The surface this nanobody covers on its target, an HTH merR-type domain-containing protein from Actinomycetota, is made of two helical stretches and the loop that runs in from the N-terminus. Hydrophobic side chains lie across it, interspersed with polar ones. Every structure and outcome here is a prediction, and none rests on a binding measurement.

The target sequence is MSEQLPQLMDPDAAVFTISVAATLAEMHPQTLRTYDRQGLVVPRRTKGGGRRYSPRDVQRLRLVQHLSQNEGINLVGIRRILALQNELDAAQRRLEQLAGIVTRMSEEQEARRVFLAGPDGEVGYSRHRRMPRPRAIEM

The starting nanobody is QVQLVESGGGLVQAGDSLRLSCAASGRTDGIVAMGWFRQAPGKERERVASILLRNGDTDYADSVKGRFTISRDNAKRTLYLQMNTLKPEDTAVYYCAAVDKDLLLYWGQGTQVTVSS

Numbering is sequential along each chain and follows no antibody scheme. At the outset, the binder's CDR1 and CDR2 lie against the target helix carrying V20, T23 and L24, while CDR3 reaches from the target's M9 and F16 to the helix carrying P55, V58, Q59 and R62. Each candidate is made from the best design so far, which I call the template.

The first candidate combines R54→Y in CDR2 with L105→N in CDR3. R54 rests on the target's T23 and hydrogen-bonds to it, and L105 lies against the target's M9. Predicted affinity is lower, and both swaps are dropped. The nanobody can no longer be placed with confidence, so there are no new contacts to read. Losing either the hydrogen bond or the hydrophobic contact could be responsible.

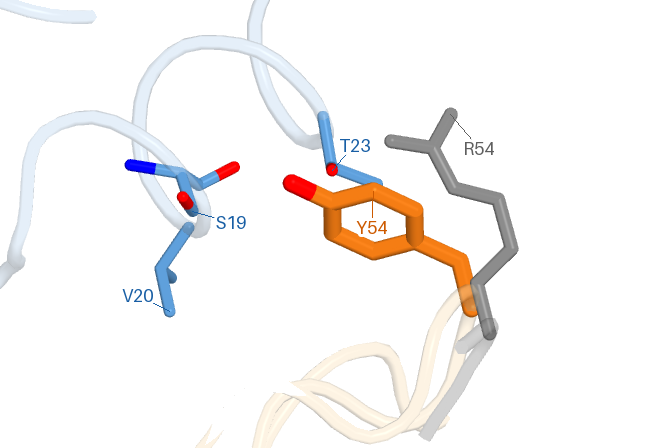
R54→Y is laid onto the template's pose beside target S19, V20 and T23, with the old side chain gray, the new one orange and the target's residues blue. In every panel, a dashed line is a polar contact in that particular model; the text follows the consensus of the predictions, so the two can differ.

Next come L103→D and L104→V, neighbors in CDR3. L103 sits among the target's L24, P55, V58, Q59 and R62, whereas L104 only grazes its M9. This pair has a much lower predicted affinity, and no reliable binding geometry emerges. I suspect the cost of stripping water from a carboxylate in a mostly nonpolar site, although this candidate cannot separate the two swaps.

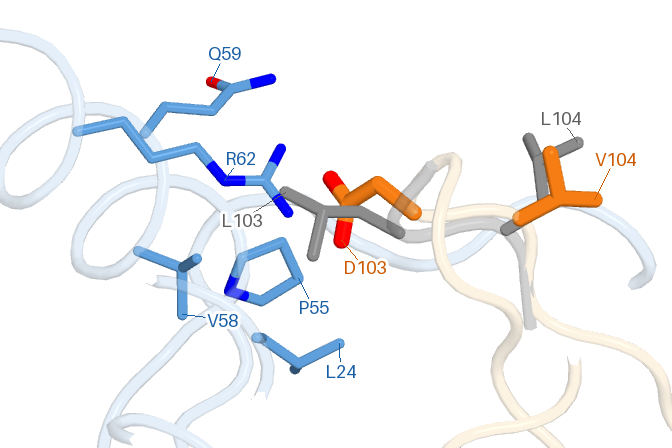
L103→D and L104→V are superimposed on the template's pose, with target L24, P55, V58, Q59 and R62.

D102→E lengthens an acidic CDR3 side chain that has no consistent contact with the target. Predicted affinity is essentially unchanged, so the template keeps its aspartate. The glutamate finds no steady partner either, which is probably why the extra methylene matters so little.

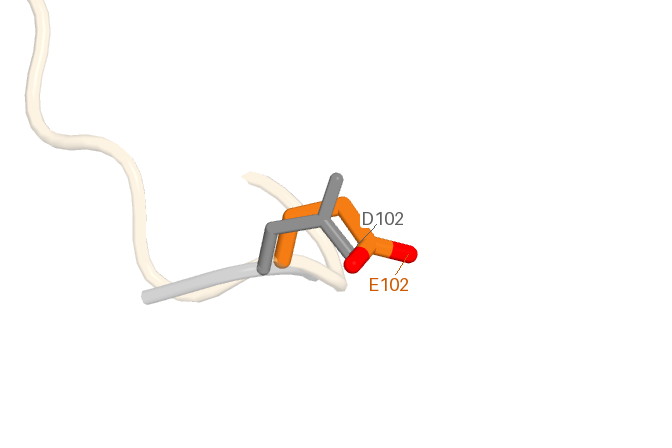
D102→E is shown with no target residue near enough to draw.

In CDR1, A33→L enlarges a small side chain that touches the target's V20. Predicted affinity is higher, and this candidate becomes the template. The leucine keeps V20 and also reaches the target's F16. Nearby, the binder's V99 picks up target M9, and its L103 picks up target F16. The added bulk seems to fill spare room and join the CDR1 and CDR3 contacts into a more continuous hydrophobic patch.

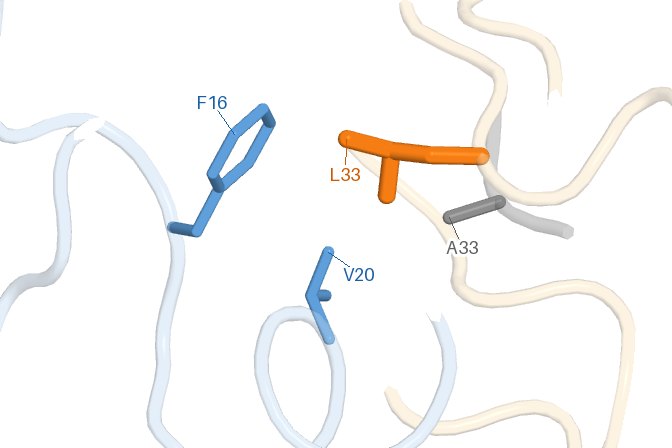
A33→L is seen against target F16 and V20.

Y106→R puts a positive charge at the end of CDR3, where the tyrosine lies on the target's P6. The result is a lower predicted affinity, and the tyrosine stays. Arginine still touches P6, but the adjacent binder residue, W107, loses its contact with target Q7. A long, charged side chain may disturb the way this segment lies along the target's N-terminal loop.

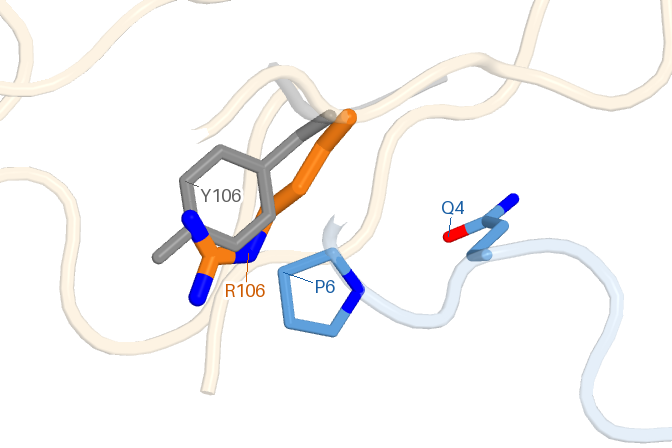
Y106→R appears beside target Q4 and P6.

L33→I tries an isomer of the CDR1 leucine that contacts the target's F16 and V20. Predicted affinity comes out lower, so leucine is retained. Isoleucine touches V20 but misses F16, as alanine did. Since the isomers are about equally hydrophobic, shape is the likely explanation, with leucine branching farther from the backbone and carrying its bulk farther out.

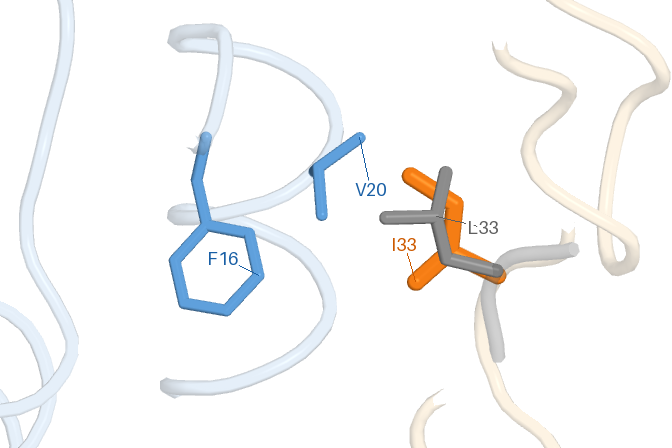
L33→I is drawn with target F16 and V20.

Back in CDR3, L103→N replaces the leucine now surrounded by the target's F16, L24, P55, V58 and Q59. Predicted affinity is far lower, and the swap is discarded. The modelled complex is too uncertain to yield contacts. Asparagine is close to leucine in size and is the only change, which suggests that this pocket tolerates polarity poorly even without a charge.

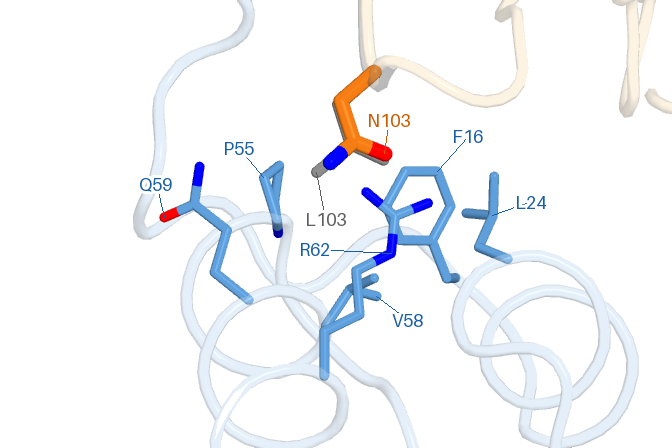
L103→N is overlaid on the template's pose among target F16, L24, P55, V58, Q59 and R62.

Another candidate pairs D57→S in CDR2 with L104→K in CDR3. D57 just brushes the target's S19, while L104, in this template, rests on the target's P6 and L8. Together they give a much lower predicted affinity, and neither is kept. With no trustworthy placement of the nanobody, I can only infer a cause. A charged lysine against proline and leucine looks the likelier problem, but the serine cannot be excluded.

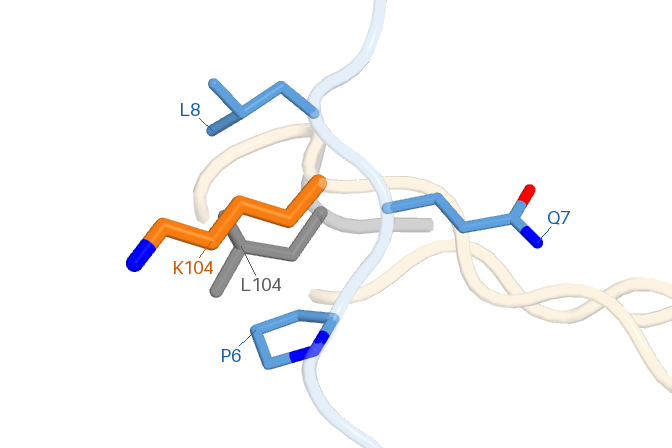
L104→K is shown next to target P6, Q7 and L8.

L103→F puts an aromatic ring where the binder's leucine meets the target's F16, L24, P55, V58 and Q59. Predicted affinity is much higher, making this the new template. Phenylalanine keeps all those neighbors and adds target M9, with which it also forms a backbone-to-backbone hydrogen bond. The larger ring probably fills the pocket more fully and seats CDR3 against the N-terminal loop.

The rest of the interface adjusts too. Binder L33 exchanges target F16 for M139, near the target's C-terminus, and the framework residue F37 meets target I137 and M139. Binder D59 loses a salt bridge to target R52, and binder W107 stops packing against target Q7, so the predicted gain evidently needs neither contact.

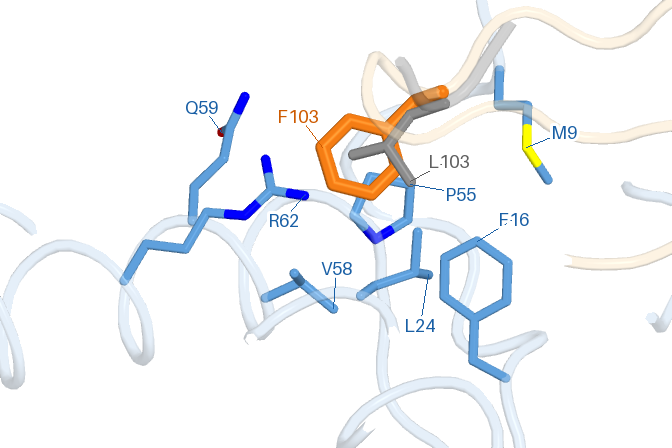
L103→F sits among target M9, F16, L24, P55, V58, Q59 and R62.

K101→Q removes a positive charge from a CDR3 residue whose backbone hydrogen-bonds to the target's R62. Predicted affinity stays about level, and the template keeps lysine. Glutamine preserves the backbone bond and adds another hydrogen bond to R62. That addition may do little more than replace bonds that both partners would otherwise make with water.

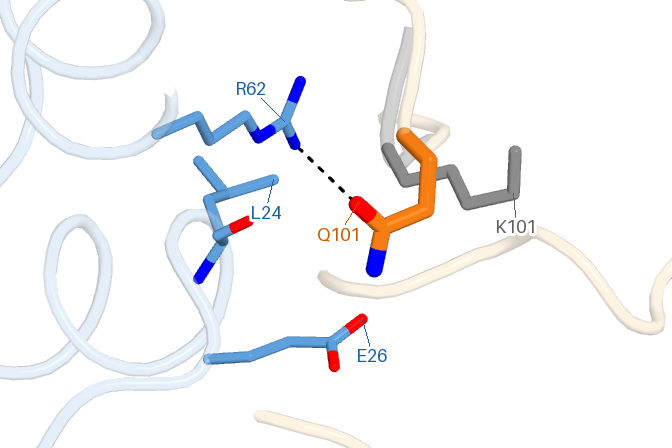
K101→Q is pictured with target L24, E26 and R62.

With Y106→V, a small branched side chain replaces the CDR3 ring lying on the target's P6. There is no appreciable change in predicted affinity, and the swap is not carried forward. Valine still touches P6, while binder L104 gains a contact with that proline and binder L105 loses one with target M139. The ring thus appears dispensable, and arginine's effect on the earlier template more likely came from its charge or length.

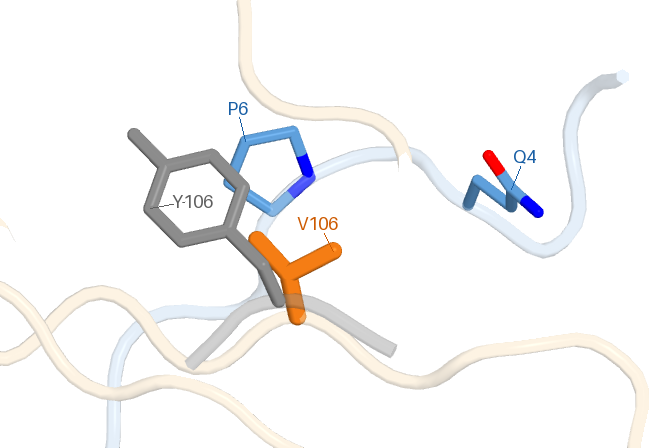
Y106→V is drawn near target Q4 and P6.

V99→I adds a carbon to a CDR3 residue in contact with the target's M9, F16 and M139. Predicted affinity is about the same, so valine remains. Isoleucine holds M9 and M139 but loses F16, and the extra bulk seems to bring no net advantage here.

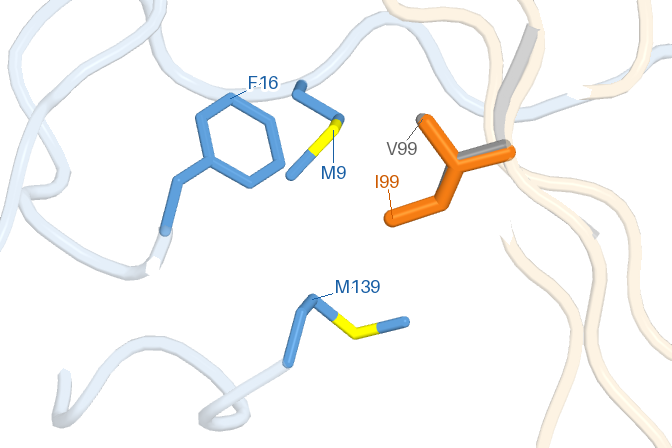
V99→I appears with target M9, F16 and M139.

The swaps L52→I in CDR2 and D100→T in CDR3 arrive together. L52 covers the target's S19, V20 and T23, and D100 makes only glancing contact with its L24. This candidate's predicted affinity is higher, and both swaps enter the template. Each new residue touches what its predecessor did. Elsewhere, binder L104 gains target P6, while binder R54 and L105 stop packing against target T23 and M139, respectively. These contacts do not explain the gain, and neither swap can be credited alone.

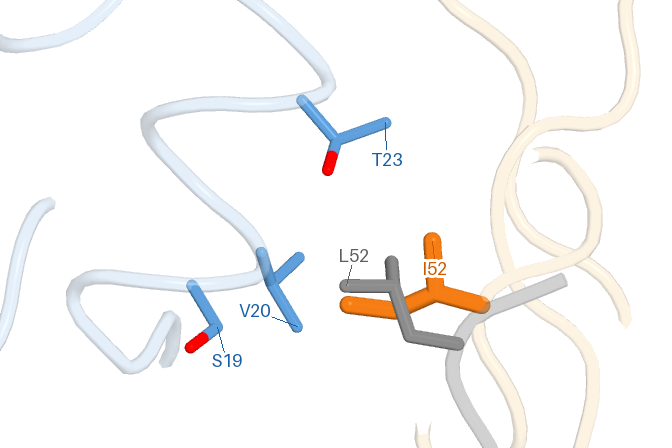
L52→I is seen against target S19, V20 and T23.

F103→Q substitutes a flexible amide for the ring that contacts the target's M9, F16, L24, P55, V58 and Q59, at the position whose backbone bonds to M9. Predicted affinity is lower by a wide margin, and phenylalanine stays. Glutamine retains only L24 and P55, the backbone bond disappears, and the nanobody shifts, with its V99 leaving target M9 and F16. As with asparagine, a polar group seems unable to stand in for a hydrophobic anchor.

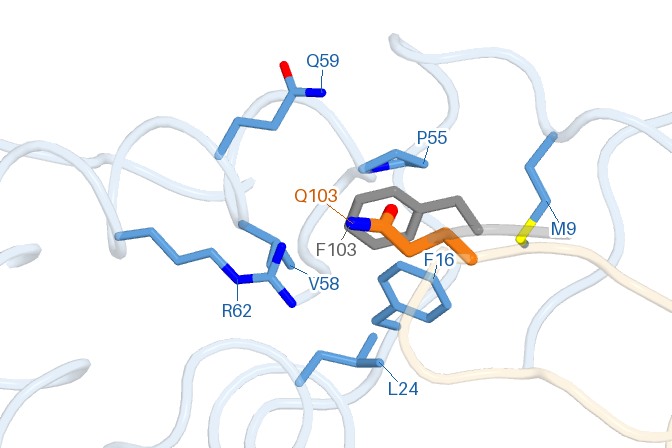
F103→Q is shown among target M9, F16, L24, P55, V58, Q59 and R62.

I52→V trims a carbon from the CDR2 side chain spanning the target's S19, V20 and T23. The shorter residue gives a lower predicted affinity and is not adopted. Valine reaches only T23, and the binder's V32 and V99 lose target T23 and F16, respectively. Leucine and isoleucine both span this turn of helix, so valine is probably just too short.

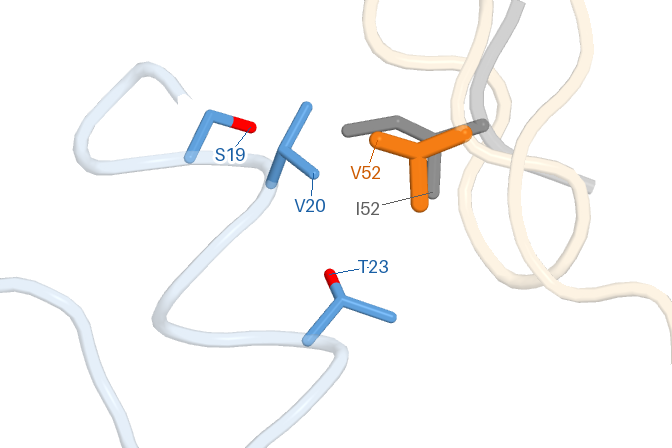
I52→V is drawn beside target S19, V20 and T23.

The best design overall carries A33→L, L52→I, D100→T and L103→F. Its predicted affinity is much higher than that of the starting nanobody, and its interface is modelled with confidence.

Its sequence is QVQLVESGGGLVQAGDSLRLSCAASGRTDGIVLMGWFRQAPGKERERVASIILRNGDTDYADSVKGRFTISRDNAKRTLYLQMNTLKPEDTAVYYCAAVTKDFLLYWGQGTQVTVSS

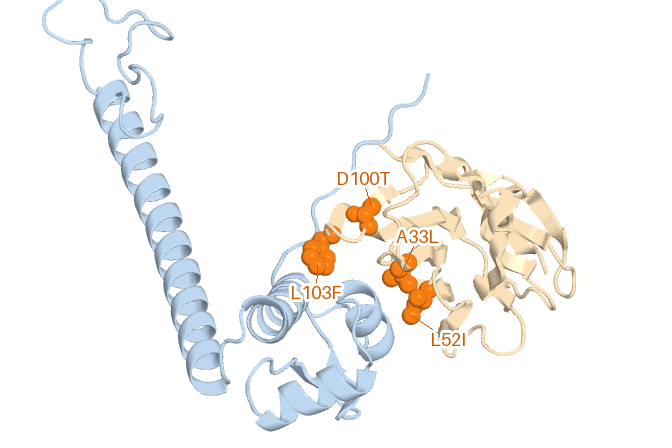
The whole final complex has the target in pale blue, the binder in pale orange and the side chains that differ from the start as orange spheres.

What the predictions favor against this target is, above all, a large hydrophobic side chain at binder position 103, filling the pocket lined by target M9, F16, L24, P55, V58 and Q59. Phenylalanine is the best of those tried. Over the helix bearing target V20 and T23, they favor aliphatic residues with enough reach: leucine at binder position 33 and isoleucine at 52, the latter's advantage over leucine seen only together with T100. The binder's V32 and V99 complete this nonpolar face.

The favored design also follows the target's N-terminal loop. Binder L104 lies on target P6 and L8, binder L105 pairs its backbone with target Q7, and the framework residues L4, W107 and Q109 hydrogen-bond to target Q4, Q7 and S2, respectively. The bond from binder position 101 to target R62 uses the backbone, so lysine and glutamine serve about equally, and there is similar latitude for isoleucine at 99, glutamate at 102 and valine at 106. The predictions argue against a polar residue at 103, alanine or isoleucine at 33, valine at 52 and arginine at 106. Polar or charged replacements for L104 and L105 also look risky, though that evidence comes only from paired swaps.